# Reshaping a minibinder against a PTS EIIA domain

The target is a PTS EIIA type-2 domain-containing protein from Bacilli.

Target sequence: MNNSQLINKSLIELNVHAQTKNEALREVANIAYNAGRLESGESYLNGMLERENTSTTGFGGGVAIPHAKVDGVLEPTISVIKLKQAVEWNAMDDKPVQLLIALAVPKKQEGTVHLKLLAKLSENLMEEDFVDSLQSANTKEEILKTITSIFK

Starting minibinder, 76 residues: EFSFEKMEKKVKEFTKNEEAKEVAKRFMKKVKRKIERAEENGEDSEELEEKLMFAFFFFISILKSFFGDDKDEKDQ

Modelled complex:
């Protein structure tokens, strides 16, 4: 269940430059595409942009969870991106976002694996020490370890 | 203002997917538990309650994105 198929170091980038939410989402799509997770980077980017139009994905505490379920995604994927500079996201607490935990799901994905993933992620996002661990991490290895620890 | 009744109603209505409903119910119970424990400990829970209720509805919005399936009338 908990394995590197959902996330690996190629899906983690630190110090990513973006000045706007849309630029940050483009970087998210580029990273997942370059990691071989997308048939179409544009499909995933457009899906995330459409989702942002319905309500913010800015959870608070400097964290956003951009996400989309679209045909251009080849398999369920988690990406973690830390921006070099916090970016406005209309988050629930009105603070800018620096940490992105991005979710990509194929449009025809069935089953419950990503439900369990999402539940575990959401539960841990309510815990300050989990978020602090991601925010203070300085290496891809630290990020990967923290994310995969959710799935014990 | 948010209330536990509104949370329960949202869990029933946001999707037809029964597994997603079960996940949402477990999340709702954890939110309720955290609020109740703060009140039992004599803490001022008003800010915590608002934060946790926003977290609940945020989580539901993500579940709806993945399992709300559809183009039927309820989504439009």
């Amino acid at each position: 269940m908990n394995n590197s198929q959902l996330i690996n170091k190629s899906l983690i980038e630190l110090n990513v430059h973006a000045q706007t939410k849309n630029e940050a989402l483009r970087e998210v799509a580029n990273i997942a595409y370059n990691a071989g997770r997308l048939e179409s980077g544009e499909s995933y980017l457009n899906g995330m942009l459409e989702r942002e139009n319905t309500s913010t994905t800015g959870f608070g505490g400097g964290v956003a969870i951009p996400h989309a379920k679209v045909d251009g995604v080849l398999e369920p994927t988690i990406s973690v991106i830390k921006l070099k500079q916090a970016v406005e996201w209309n988050a629930m607490d009105d603070k800018p976002v620096q940490l992105l935990i991005a979710l990509a799901v194929p449009k025809k994905q069935e089953g419950t694996v990503h439900l369990k993933l999402l539940a575990k992620l959401s539960e841990n996002l309510m815990e300050e020490d989990f978020v602090d661990s991601l925010q203070s991490a300085n290496t891809k290895e630290e990020i990967l370890k923290t994310i995969t620890s959710i799935f014990k | 203002e948010f209330s536990f009744e509104k949370m329960e109603k949202k869990v029933k209505e946001f999707t037809k997917n029964e597994e997603a409903k079960e996940v949402a119910k477990r999340f709702m119970k954890k939110v309720k538990r955290k609020i109740e424990r703060a009140e039992e400990n004599g803490e001022d829970s008003e800010e915590l309650e608002e934060k946790l209720m926003f977290a609940f509805f945020f989580f539901i919005s993500i579940l709806k994105s993945f399992f709300g399936d559809d183009k039927d009338e309820k989504d439009q």

The binder docks through its second and third helices. Helix 2 lies along the target's helical stretch from Leu115 to Met126, while helix 3 presents nonpolar side chains to that stretch and to nearby strands and loops. All structures and binding outcomes here are computed, and none has been measured. Each step mutates the parent sequence, the best design so far, and is compared with it.

## 1. F54I/F57N/D70P

Binder Phe54 rests on target Met92, while Phe57 and Asp70 have no stable contacts. Predicted binding is essentially unchanged, and the parent stays. Ile54 still reaches target Met92, suggesting that this contact needs no ring.

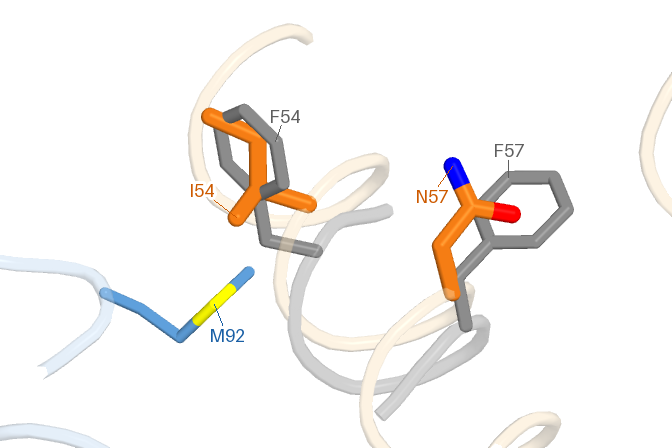
F54I and F57N near target Met92, with old side chains gray, new ones orange and target residues blue. Dashes in these pictures mark polar contacts in a single prediction; the text goes by what most predictions agree on, which may be fewer bonds.

## 2. F54I/S65L

F54I returns with a mutation of binder Ser65, which hydrogen-bonds to target His67. Predicted binding is far stronger, and this becomes the parent sequence.

Leu65 nestles against target His67, Ala68, Lys69, Leu103 and Val105, with a backbone hydrogen bond to Lys69. The binder shifts, bringing Ile54 onto target Phe59 and Gly60. Leucine probably covers this strand surface better than small, polar serine, although neither mutation is tested alone.

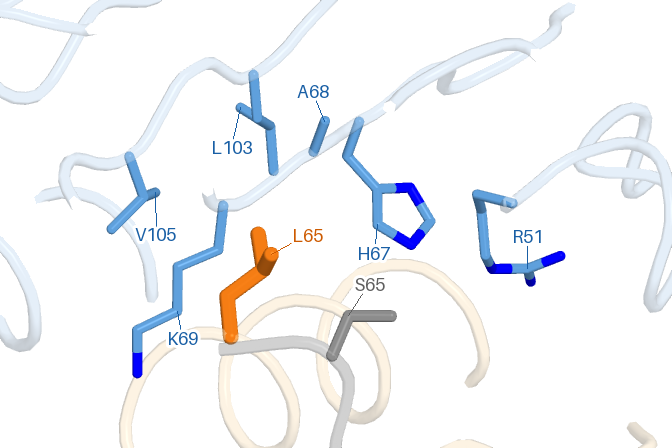
S65L with target His67, Ala68, Lys69, Leu103 and Val105.

## 3. F59V/E73L

Binder Phe59 lies against target Ala119 and Ser122; loop residue Glu73 has no steady partner. The variant underperforms badly in silico. Val59 only grazes target Ser122, and the binder moves. Valine may be too short to bridge the gap between the helices.

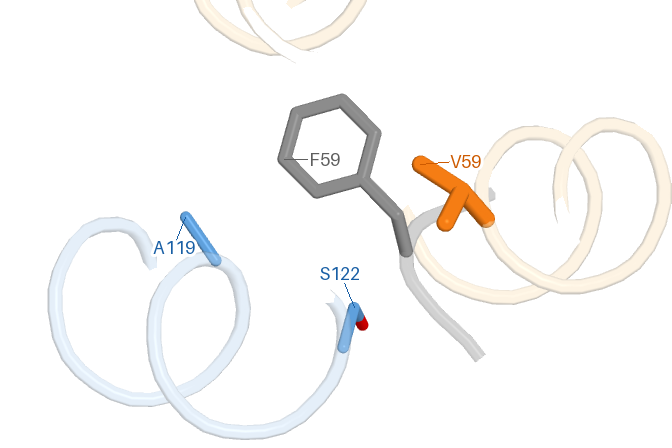
F59V beside target Ala119 and Ser122.

## 4. F57N/F59V/F66A

Three binder rings are replaced: Phe57 on target Phe59 and Met92, Phe59 on target Ala119 and Ser122, and Phe66 on target Gln109, His114, Leu115 and Leu118. Predicted binding is much weaker. Asn57 loses its partners, Val59 and Ala66 make only glancing contact, and the pose changes. The combined loss of nonpolar surface is the likely cause.

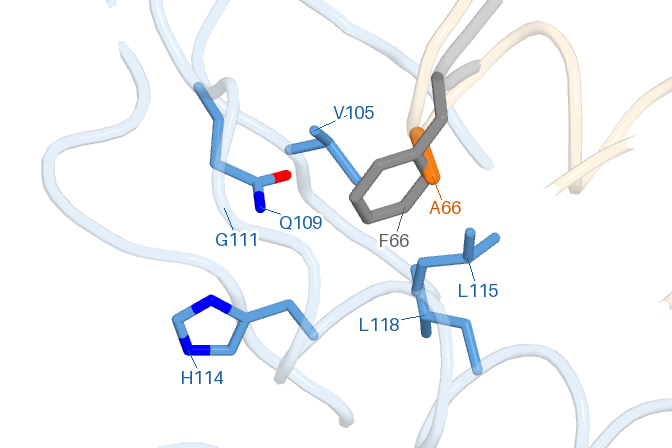
F66A among target Gln109, His114, Leu115 and Leu118.

## 5. E22D/F57Y/F67W

Binder Glu22 brushes target Lys116, Phe57 contacts target Phe59 and Met92, and Phe67 leans on target Leu115. In silico, this combination underperforms by a wide margin. No reliable docking emerges, so crowding by the larger aromatics is only a guess.

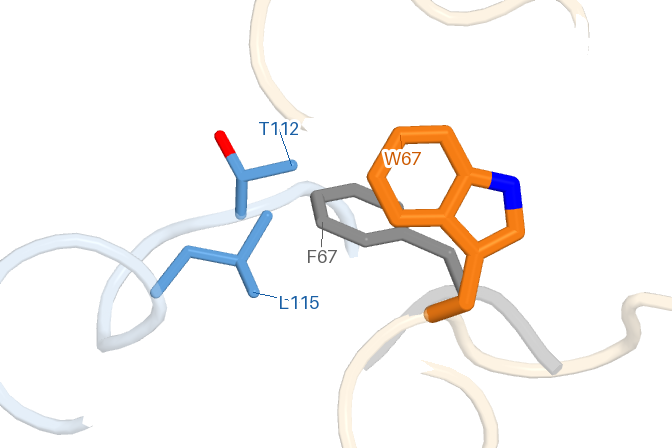
F67W near target Thr112 and Leu115.

## 6. F59V/D70P

Binder Phe59, over target Ala119 and Ser122, changes together with Asp70, which lacks stable contacts. Predicted binding is far weaker. Val59 again scarcely reaches the target, and the binder is displaced. Three large losses share F59V, making it the probable cause.

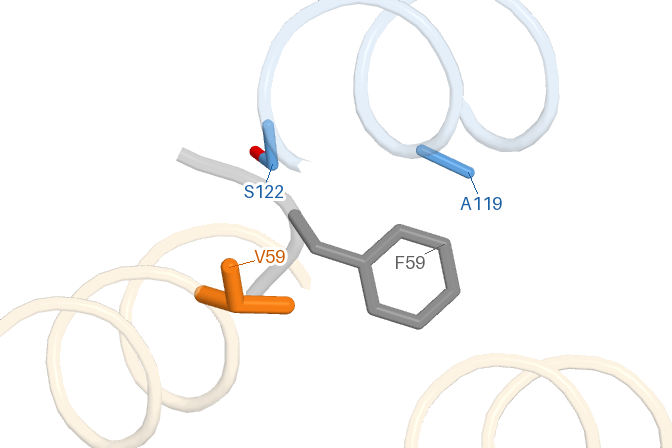
F59V next to target Ala119 and Ser122.

## 7. R26F/F27H/F58Y

Binder Arg26 forms a salt bridge with target Glu123, and Phe27 covers target Ser122, Glu123 and Met126. Binder Phe58 sits among target Ile65, Leu103, Leu121, Ser122 and Leu125. The result is much weaker predicted binding, with no trustworthy pose. Losing the charge pair or making either ring more polar could be responsible.

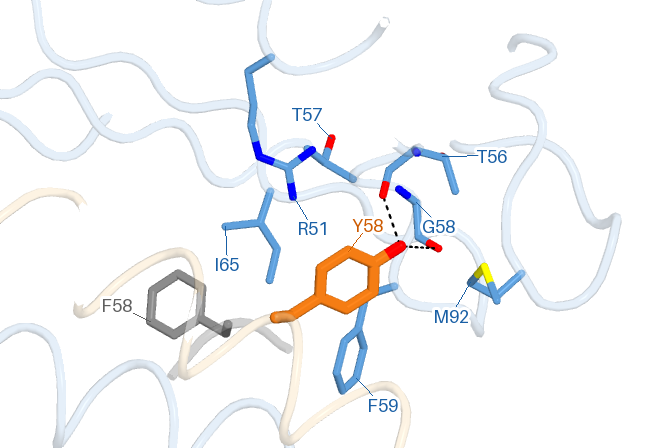
F58Y with target Thr57, Phe59, Ile65 and Met92.

## 8. F58R/I62V

Binder Phe58 occupies the largely nonpolar pocket around target Ile65 and Leu125, and Ile62 touches target Leu118. The pair underperforms severely in silico. The binder's placement is too uncertain to interpret, though burying a charge among such side chains is generally costly.

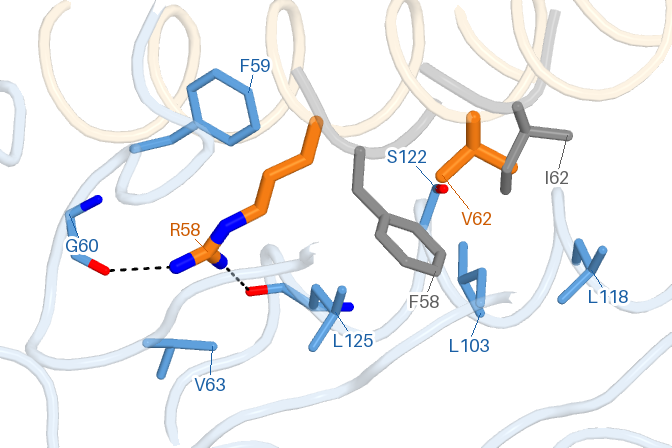
F58R and I62V near target Leu103, Leu118, Ser122 and Leu125.

## 9. K51R/D70P/E73L

Binder Lys51 lies against target Met126, Glu127 and Glu128, while Asp70 and Glu73 make no lasting contact. This variant outperforms in silico and becomes the parent sequence.

Arg51 hydrogen-bonds to the backbone of target Met126 and rests against Met126 and Glu128. Its guanidinium group, rich in hydrogen-bond donors, plausibly suits this acidic helix end. Pro70 and Leu73 gain no steady partners, but removing two negative charges or stiffening the loop may also help.

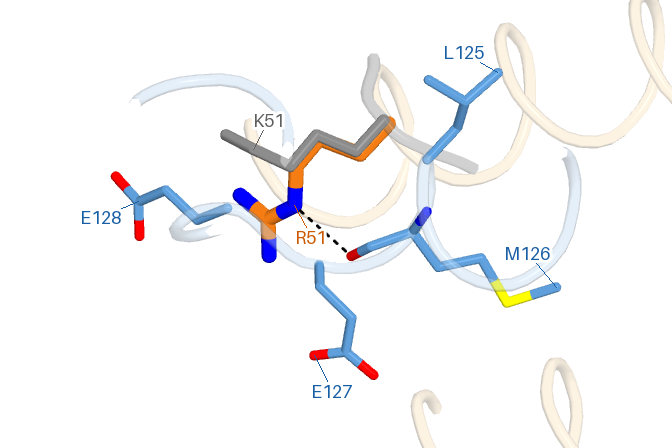
K51R beside target Met126, Glu127 and Glu128.

## 10. E50R/F58R

Binder Glu50 has no consistent partner, whereas Phe58 fills its pocket, now including target Ile101. Predicted binding is weaker. Arg58 hydrogen-bonds to the backbones of target Gly60 and Leu125 but leaves Ile101, Leu103, Leu121 and Ser122. The new bonds apparently do not repay the lost packing.

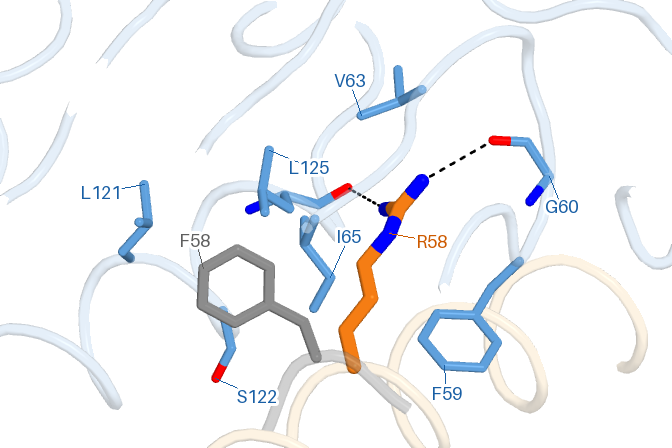
F58R with target Phe59, Gly60, Ile65 and Leu125.

## 11. K10R/F58R

The pocket residue Phe58 changes alongside binder Lys10, which sits on helix 1 with no stable target contact. Predicted binding becomes much weaker. Arg58 makes the same trade as before, and binder Arg51 loses its backbone hydrogen bond. The vacated pocket is again the likelier cause.

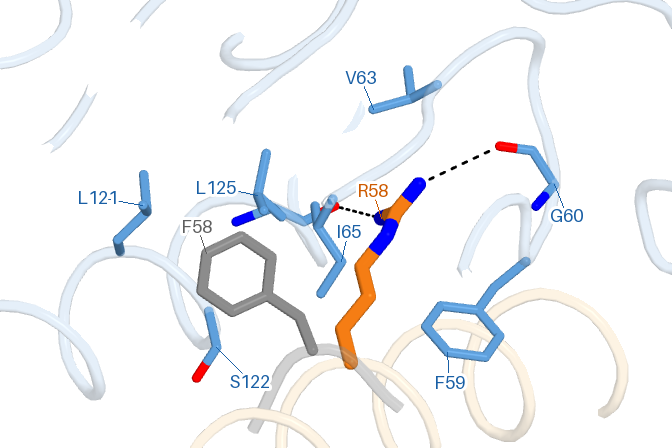
F58R among target Gly60, Ile65, Leu121 and Leu125.

## 12. S3D/F58R

Here the replacement of binder Phe58 in its pocket is paired with one at Ser3, which has no steady partner. The design underperforms heavily in silico. Arg58 repeats its backbone bonds, and binder Val31 loses target Met126. Losses with different companions implicate F58R, though the contacts do not explain their differing sizes.

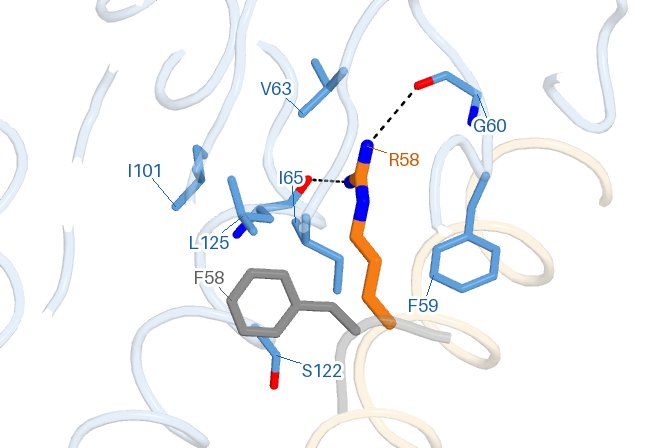
F58R near target Gly60, Ile65, Ile101 and Leu125.

## 13. M28V/I62V

Binder Met28 has no regular target contact, and Ile62 meets target Leu118. Predicted binding is weaker for this pair. Val62 keeps that contact, while binder Lys30 loses its salt bridge to target Glu127. Smaller side chains might loosen the interface or the binder's own fold, but the cause is unclear.

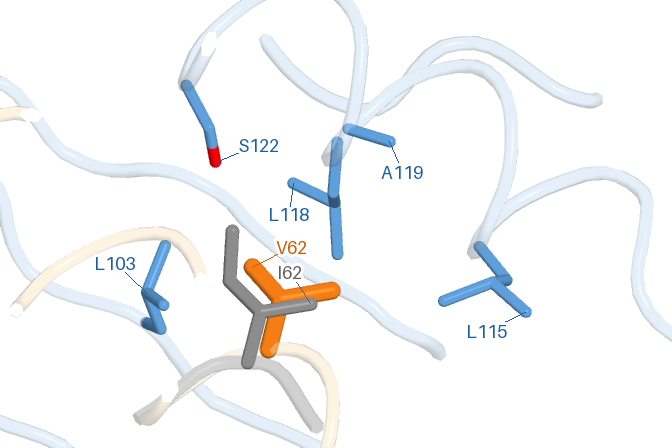
I62V facing target Leu115, Leu118 and Ala119.

## 14. E49D/R51K/G68N

Binder Arg51, bonded to the backbone of target Met126, reverts to lysine; Glu49 and Gly68 have no stable partners. The variant underperforms in silico. Lys51 touches only target Glu128. This supports a role for arginine in step 9, though the other two mutations may contribute.

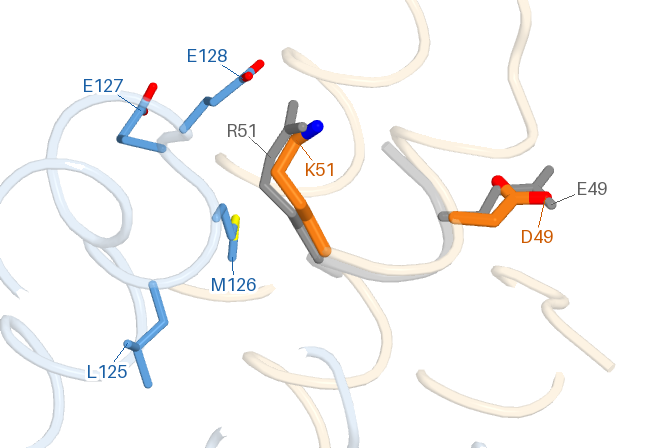
R51K and E49D, with target Met126, Glu127 and Glu128.

## 15. A20L/L63K/L65M

Binder Ala20 and Leu63 both skim target Leu115, while Leu65 covers the target strands around His67 and Val105. Predicted binding is far weaker. Leu20 now presses on target Leu115, but binder Val23 loses that contact and Lys63 has no steady partner. Met65 keeps the backbone hydrogen bond but packs less widely. Crowding, the added charge or poorer strand coverage could each matter.

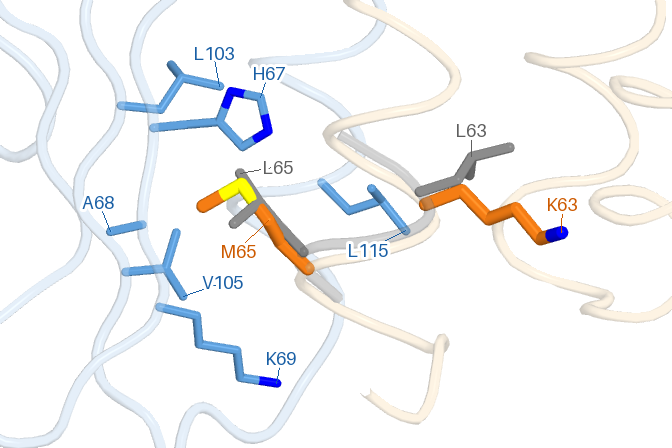
L65M and L63K with target His67, Lys69, Val105 and Leu115.

## 16. K30L/I62M/F66I

Binder Lys30 contacts target Glu123 and Met126 and pairs with Glu127. Binder Ile62 touches target Leu118, as does Phe66, which also reaches Gln109, His114 and Leu115. Predicted binding stays about level, so the parent is kept. Leu30 gives up the salt bridge and Ile66 loses target Gln109, while Met62 adds target His67 and Leu103. Gains and losses may cancel.

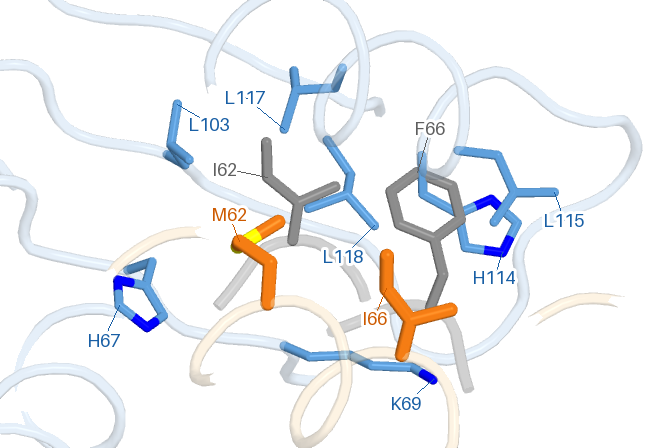
F66I and I62M among target His67, Leu103, His114, Leu115 and Leu118.

## 17. F58R/I62V

The mutations of step 8 are applied to the newer parent, where binder Phe58 fills the pocket and Ile62 contacts target Leu118. Predicted binding is weaker. Val62 retains its partner, while Arg58 again exchanges much of the pocket for backbone hydrogen bonds, the probable source of the loss.

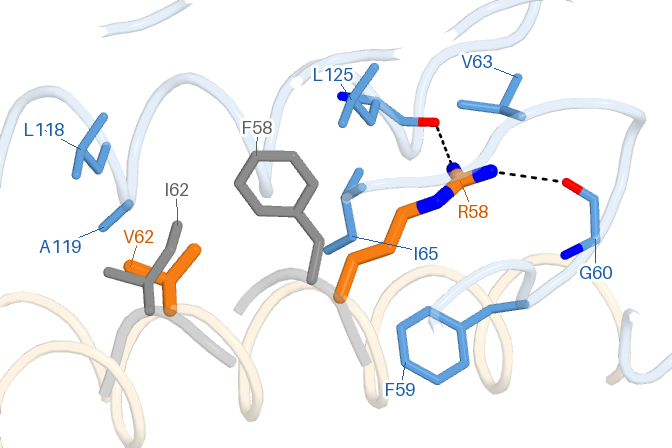
F58R and I62V with target Gly60, Ile65, Leu118 and Leu125.

## What this target wants from a binder

The best design comes from step 9 and carries K51R/F54I/S65L/D70P/E73L. Its predicted binding is far stronger than the starting design's, and its interface is modelled with confidence.

Final sequence: EFSFEKMEKKVKEFTKNEEAKEVAKRFMKKVKRKIERAEENGEDSEELEERLMIAFFFFISILKLFFGDPKDLKDQ

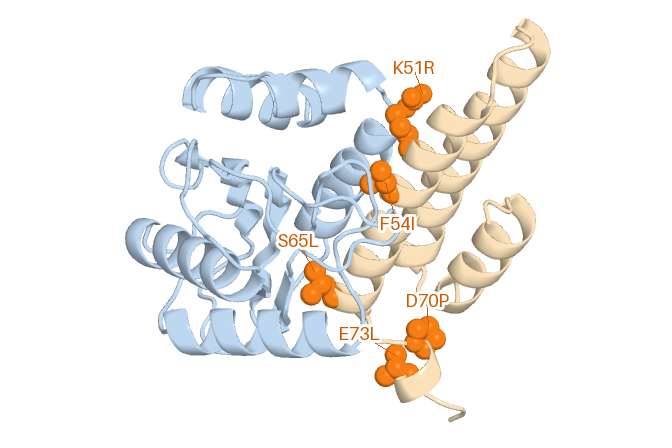
The final complex, with the target pale blue, the binder pale orange and the mutated side chains as orange spheres.

The predictions favor a nonpolar face on binder helix 3: Leu65 on the target strands, Phe58 in the pocket around target Ile65 and Leu125, and Phe59 over target Ala119 and Ser122. Binder positions 62 and 66 appear to want sizeable nonpolar side chains near target Leu118, with methionine and isoleucine tolerated in one combination.

At the rim, the predictions favor binder Arg51 against the backbone of target Met126. On helix 2, binder Phe27 also covers that methionine, and basic residues pair with target Glu123 and Glu127, although Lys30 seems replaceable.

The clearest choices to avoid are arginine at binder position 58 and valine at 59, since every variant carrying either underperforms in silico. Because mutations always come in groups, these preferences remain inferences.